Designing a minibinder against a phage head-tail adapter protein

This site on a phage head-tail adapter protein from Bacillaceae posed a problem of mixed chemistry. Aromatic and aliphatic side chains lay beside charged groups and loop backbone, so a binder had to cover greasy surface without stranding polar atoms away from water.

Target sequence: MGQQIFYFDEVFASFQVPFEAIKKSEGYRDHSNGGQWVPGADLPPETLEGIIVPLSNDDMRFDTQGRYTEKDRKLYLQHPQRLKKNDHIYFEGQDYRVFDVKNHGVYADFSVYIIKGIDKGGGGSP

Starting binder, a helical design of 78 residues: DDYEYEKLEELKELFREYRRRRRDLDSELLEFLEEILEMFEDIFPDGGDDEDTYRVYDQFAKKFYKFILRVLEEERER

Computed backbone of the complex, before any changes:
């Protein structure tokens, strides 16, 4: 009895908003240049839909490493839409980068992402 | 409508009780249940003073309460 997949269609239909994602191709190691890592390239933008909310006060207060700011967001994304760490997001004129992923595919049809706001959108972070 | 809000608060207390207990629950199910509680709190604004938000909250609670209760009851059977 492992088929307890719960579908959140009505929740997502009620609260999701469109945003643009720029995903990255796979990175590789460049053997012709001393084995340096070459990060993946940006893929064409695509429109996805998801629920984007501020981080909670508890998320901010228990962030003992100071990794989160008020610009950061939580994104709920219904499958089969998916993002990976370091994919880029544009939403309401702001740039974000996917920082963390939790996949809830065992019991549900969505994943949760932490996306960090980017002041210039062109930072050298991979 | 009062009935739905009472059931939602009861469900939140069930989540808190499960978090406090030392049980051999499926860790993925427990993490999923905690995520739903967080999602519910995330979707509704602080203060709860927007009447449109209040109506969306009521609709959300009706649909989610039954779903979460069903998940919790099925976990008991394992």
């Amino acid at each position: 009895m492992g088929q307890q997949i719960f579908y959140f269609d009505e929740v997502f239909a009620s609260f999701q908003v469109p945003f643009e994602a720029i995903k990255k191709s796979e990175g590789y190691r460049d053997h012709s240049n001393g084995g340096q890592w070459v990060p993946g390239a940006d893929l064409p933008p695509e429109t996805l839909e998801g629920i984007i909310v501020p981080l909670s006060n508890d998320d901010m207060r228990f962030d003992t490493q100071g990794r989160y700011t008020e610009k950061d967001r939580k994104l709920y994304l219904q499958h089969p839409q998916r993002l990976k760490k370091n994919d880029h997001i544009y939403f309401e004129g702001q740039d974000y980068r996917v920082f963390d992923v939790k996949n809830h595919g065992v019991y549900a049809d969505f994943s949760v992402y932490i996306i960090k706001g980017i002041d210039k959108g062109g930072g050298g972070s991979p | 409508d009062d009935y739905e809000y009472e059931k939602l608060e009861e469900l939140k207390e069930l989540f808190r009780e499960y978090r406090r207990r030392r049980r051999d629950l499926d860790s993925e199910l427990l993490e999923f249940l905690e995520e739903i509680l967080e999602m519910f709190e995330d979707i509704f604004p602080d203060g709860g003073d927007d009447e449109d938000t209040y109506r969306v909250y009521d609709q959300f609670a009706k649909k989610f309460y039954k779903f979460i209760l069903r998940v919790l009851e099925e976990e008991r059977e394992r």

The binder met the site with its second and third helices. All structures and changes in binding described here were computed, and none was measured. Each mutant was made from the current lead, the best design up to that point. Residues belong to the binder unless marked as the target's.

1. E35I+D42E altered two acids in helix 2. Both had hydrogen-bonded to target Y76; E35 also touched target H104 and V112, while D42 met target V53 and paired with target K74. The score was essentially unchanged, and the starting design remained the lead. The mutant could not be placed reliably, so the tie said little about either position.

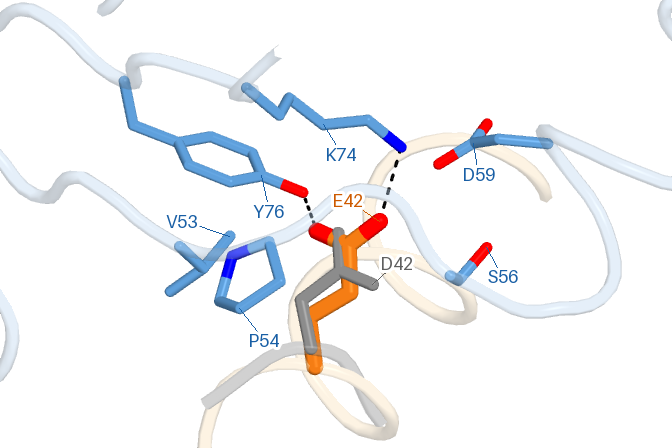
D42E is shown near target V53, K74 and Y76, with the old side chain gray, the new one orange and target residues blue. Here and below, any dashes link polar atoms that lie close in one sampled model; the text counts only contacts that most of the models share.

2. F32D replaced a helix 2 ring that lay against target F8, H104, Y107 and A108. The mutant was superior by the score and became the current lead. D32 hydrogen-bonded to target N103 and to the backbone of target V106, Y107 and A108. This loop probably offered hydrogen-bond donors that a carboxylate could satisfy and a phenyl ring could not.

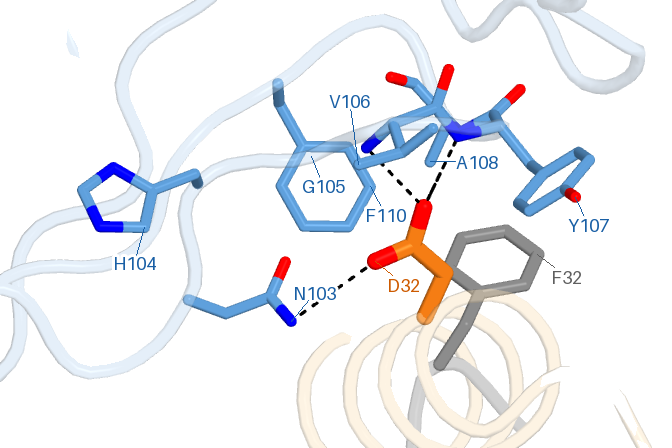
F32D is shown beside the target segment from N103 to A108.

3. V56I+V71R changed helix 3, where V56 touched target V11 and V71 had no lasting contact. Expected to be a stronger binder, this mutant took the lead. I56 reached target E10, while R71 found no steady partner. The longer isoleucine may have helped, but neither mutation was tested alone.

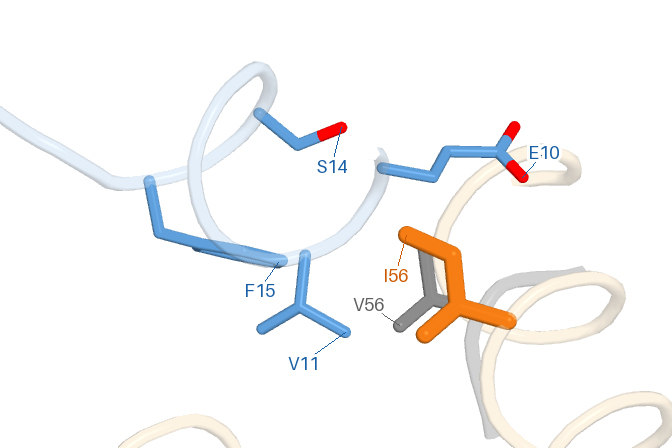
V56I is shown with target E10, V11, S14 and F15.

4. I36M exchanged a branched helix 2 side chain nestled among target F6, F8, A108 and F110. It was inferior by the score. Methionine touched the same residues, so the contacts did not explain the loss; ordering a more flexible chain may have carried a cost.

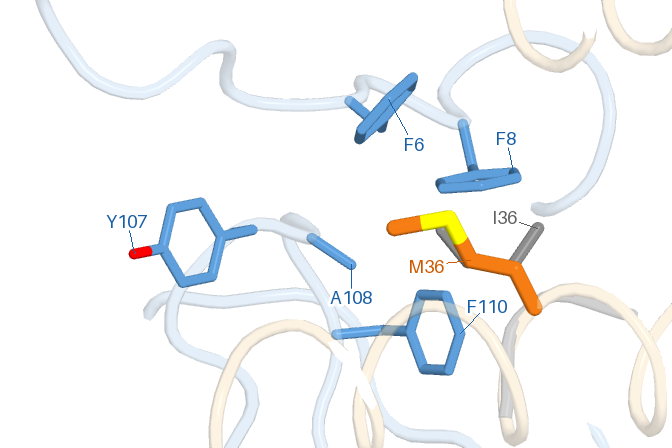
I36M is shown among target F6, F8, A108 and F110.

5. D26Y replaced a loop aspartate that rested against target Y107 and hydrogen-bonded to it. A weaker binder was predicted. Tyrosine kept no steady contact, suggesting that a large ring could not stand in for the short hydrogen-bond acceptor.

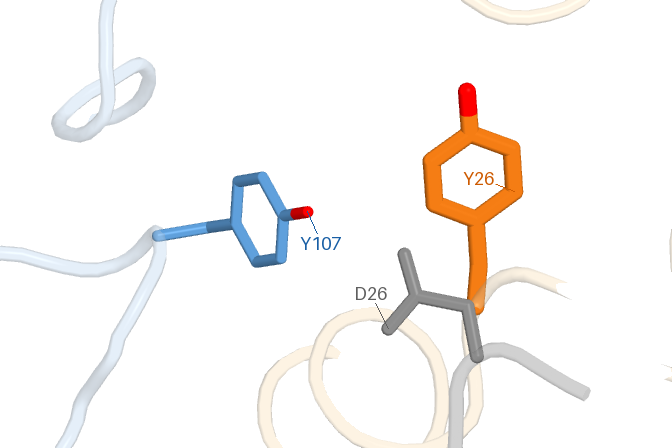
D26Y is shown with target Y107.

6. L29V+I36E changed L29, which touched target Y107 from helix 2, and I36 in the hydrophobic patch around target F8. The pair was far inferior by the score and gave no trustworthy binding geometry. Burying a charge among phenylalanines was a plausible cause, though L29V may have contributed.

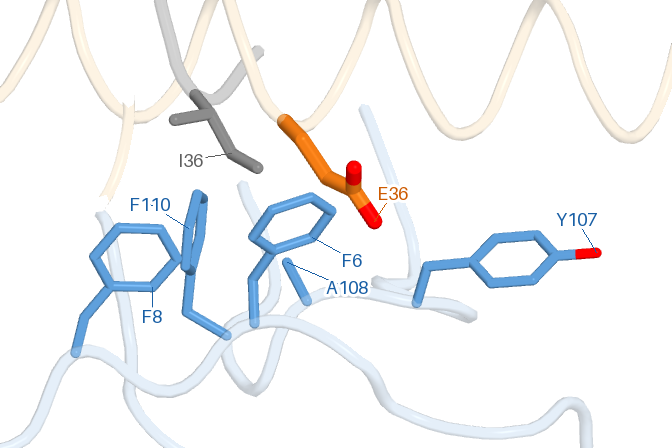
I36E, overlaid on the earlier design's pose, is shown with target F6, F8, A108 and F110.

7. F60Y added a hydroxyl to a helix 3 ring that contacted target F8. The mutant was expected to bind more strongly and became the current lead. Y60 kept that contact, reached target E10 and V11, and hydrogen-bonded to the backbone of target E10. The hydroxyl probably anchored the ring without sacrificing aromatic packing.

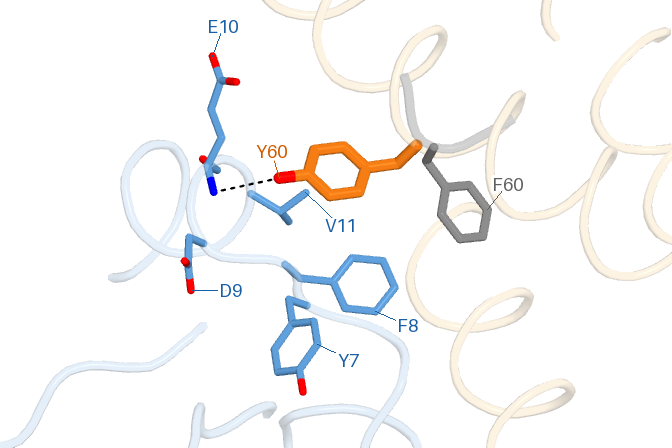
F60Y is shown with target F8, E10 and V11.

8. Y60F+F67Y removed that hydroxyl and added one to F67, which lay on target I5 and F6 farther along helix 3. By the score, the result was inferior. The backbone bond to target E10 disappeared, and Y67 retained only target I5. This agreed with a useful role for the Y60 hydroxyl, although F67Y was not isolated.

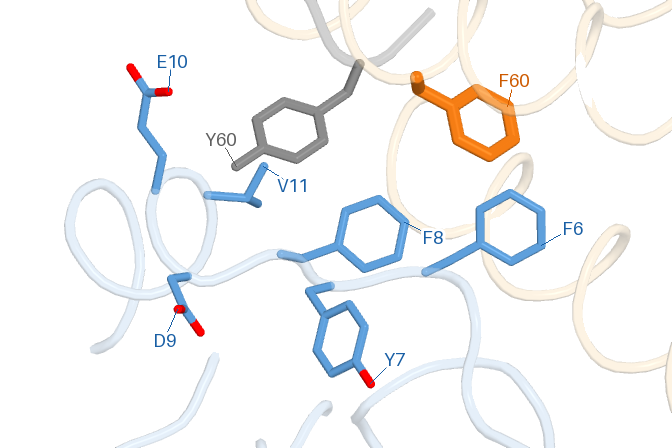
Y60F is shown with target F6, F8, E10 and V11.

9. F40H put a polar ring in helix 2 where phenylalanine had touched target F8. Predicted binding was much weaker. H40 had no persistent contact, and Y60 lost its hold on target E10. Added polarity may have unsettled the neighboring packing.

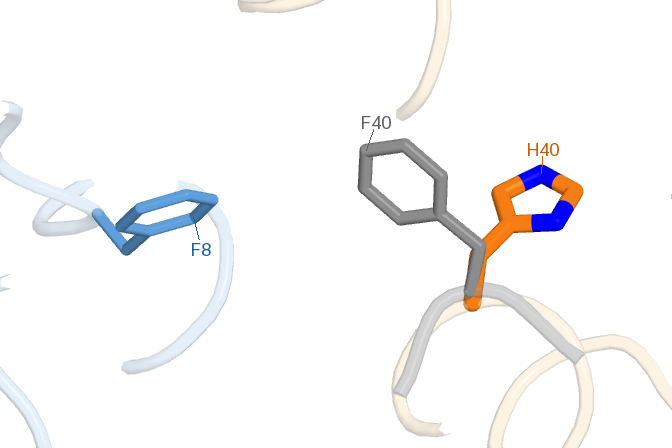
F40H is shown with target F8.

10. E35D+M39L altered two helix 2 residues. In the current lead, E35 formed a salt bridge with target K102 and touched target N103 and V112, while M39 lay among target F8, F12, Y76 and F110. The mutant scored as far inferior. D35 traded the salt bridge for a hydrogen bond to target N103, and L39 lost target F8 and F12. Either replacement may have lacked the necessary reach.

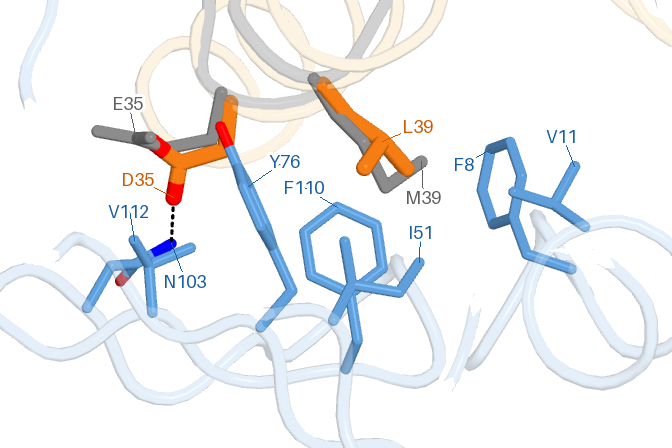
E35D+M39L is shown with target F8, Y76, N103, F110 and V112.

11. E28F replaced a glutamate that leaned on target V106 early in helix 2. A much weaker binder was expected. The binder shifted, F28 found no stable partner, and hydrogen bonds from D26 to target Y107 and from D32 to target N103 vanished. The damage apparently spread beyond the mutated position.

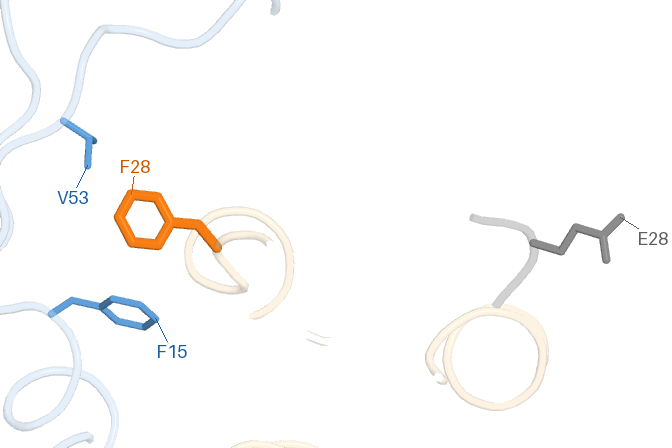
E28F is shown with target F15 and V53, with the old binder overlaid on the new pose.

12. L29A trimmed the leucine resting on target Y107. This mutant was inferior by the score. Alanine touched target V106 and Y107, but D26 lost its hydrogen bond, and D32 exchanged bonds to target N103 and A108 for one to target G105. Leucine's bulk may have held this network in register.

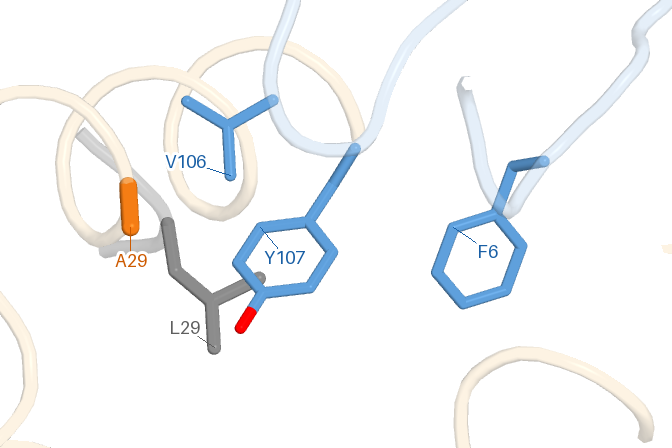
L29A is shown with target F6, V106 and Y107.

13. D32E+L33V lengthened the acid gripping the target loop and shortened its neighbor, which touched target F6. Expected binding fell sharply. E32 kept the backbone bonds but lost target N103, V33 lost steady contact, and M39 and Y60 each gave up a hydrogen bond. Either change in length could have disturbed the fit.

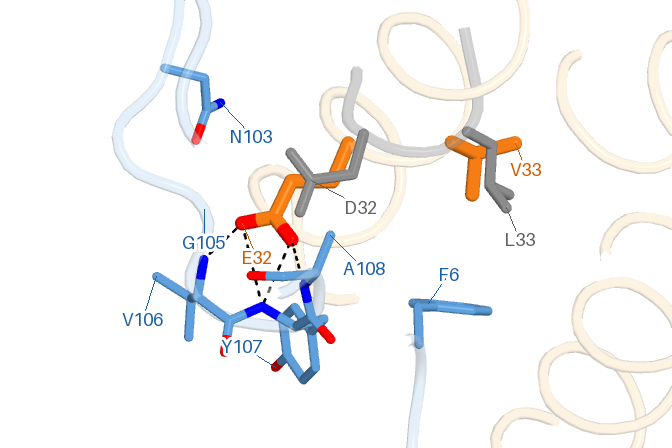
D32E+L33V is shown with target F6, N103 and G105 to A108.

14. F40L substituted an aliphatic side chain for the ring touching target F8. The score was about level, and the current lead stayed. Like histidine, leucine lost that contact, yet Y60 kept its hydrogen bond, while D32 lost one to target A108. Hydrophobic character at position 40 therefore seemed more important than the contact itself.

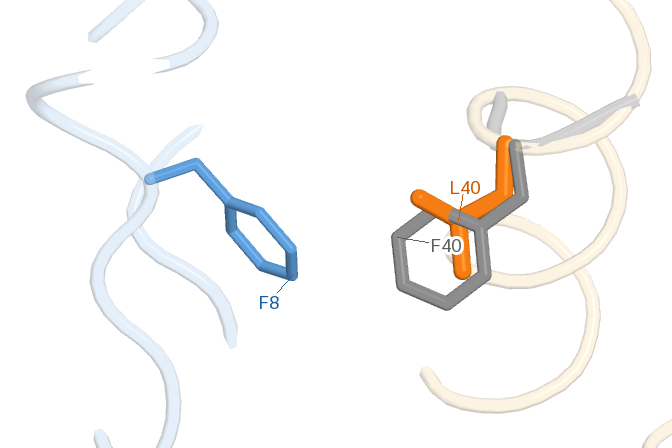
F40L is shown with target F8.

15. D26M placed a flexible, nonpolar chain where aspartate hydrogen-bonded to target Y107. It was far inferior by the score. Methionine only grazed that tyrosine, and I56 lost target V11. Nonpolar contact was apparently no substitute for the hydrogen bond.

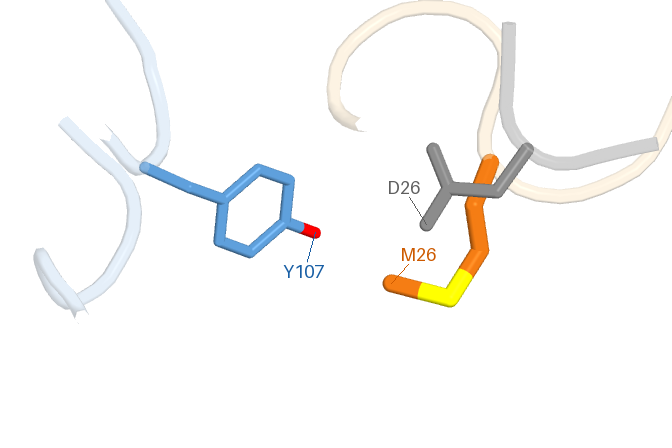
D26M is shown with target Y107.

16. E35R+F67E reversed the charge paired with target K102 and put an acid in place of the ring on target I5 and F6. The mutant was expected to be a far weaker binder. R35 sat near the positive target K102, and E67 retained only target F6. Repulsion and lost hydrophobic cover were both plausible causes.

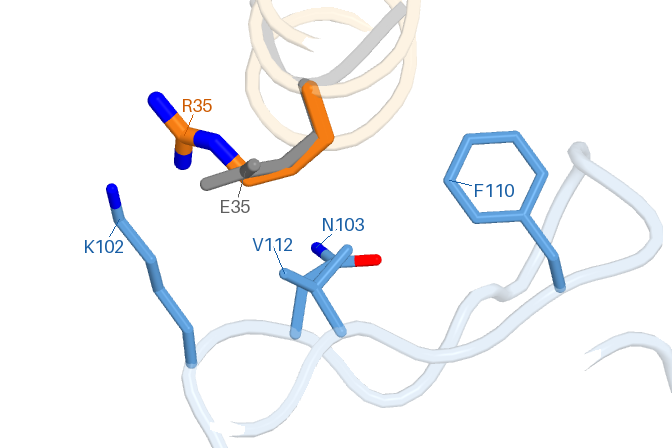
E35R is shown with target K102, N103, F110 and V112.

17. Y60I removed the tyrosine spanning target F8, E10 and V11. The score marked it as greatly inferior. Isoleucine kept target F8 and V11 but lost target E10 and its backbone bond, while F40 parted from target F8. Both the ring's reach and its hydroxyl probably mattered.

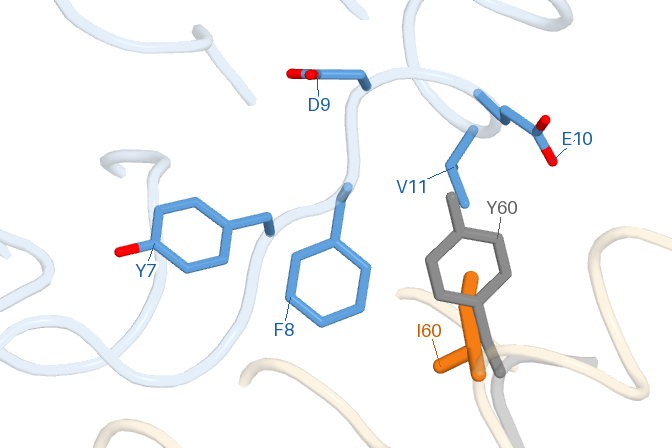
Y60I is shown with target F8, E10 and V11.

18. D26I introduced a branched, nonpolar residue at the loop position bonded to target Y107. Much weaker binding was predicted. No dependable pose emerged to explain why, but the result matched the other substitutions here in suggesting a preference for aspartate.

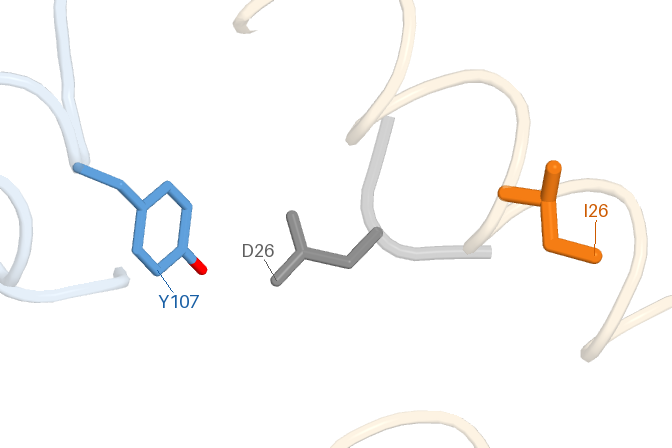
D26I, overlaid on the earlier design's pose, is shown with target Y107.

19. E28Y+E35D changed the glutamates that touched target V106 and paired with target K102, respectively. The combination was far inferior by the score. Y28 contacted target V106 and Y107, while D35 again bonded to target N103 and lost the salt bridge. The shorter acid, the bulky ring or both may have been responsible.

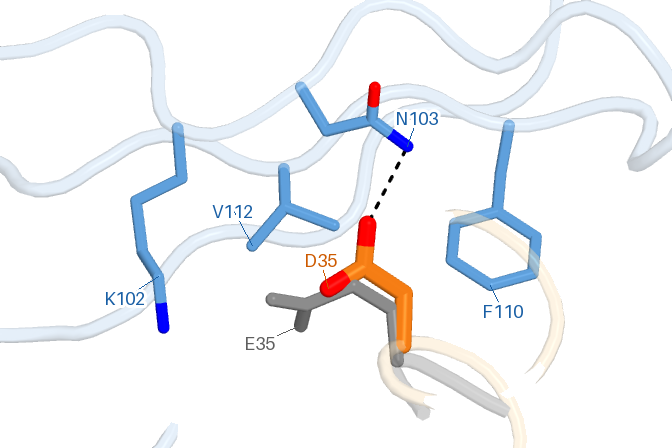
E35D is shown with target K102, N103, F110 and V112.

The best design overall was mutant 7, which carried F32D+V56I+F60Y+V71R. It was far superior to the start by the score, and its interface was predicted with confidence.

Final sequence: DDYEYEKLEELKELFREYRRRRRDLDSELLEDLEEILEMFEDIFPDGGDDEDTYRIYDQYAKKFYKFILRRLEEERER

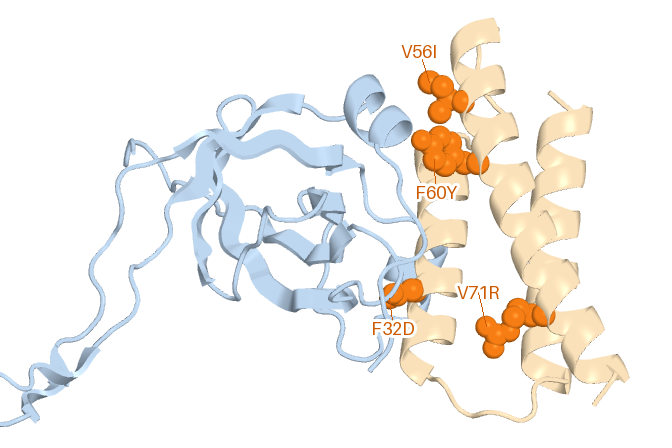
The final complex is shown with the target pale blue, the binder pale orange and side chains that differ from the start as orange spheres.

The predictions favored short acids against the target segment from N103 to A108: D32 to bond to its backbone, and D26 to bond to target Y107, with E28 and L29 alongside. Over the target's aromatic patch they favored hydrophobic side chains, namely isoleucine at 36 and phenylalanine or leucine at 40. Tyrosine at 60 combined packing with a hydrogen bond to the backbone of target E10. Paired mutations gave less direct support for L33, M39, I56 and F67 as packing residues, and for E35 as an acid long enough to reach target K102.

The predictions argued against nonpolar or aromatic replacements at 26, rings at 28, a smaller residue at 29, added polarity at 40 and loss of the hydroxyl at 60. With less certainty, they also disfavored an acid at 36 or 67 and a positive charge facing target K102.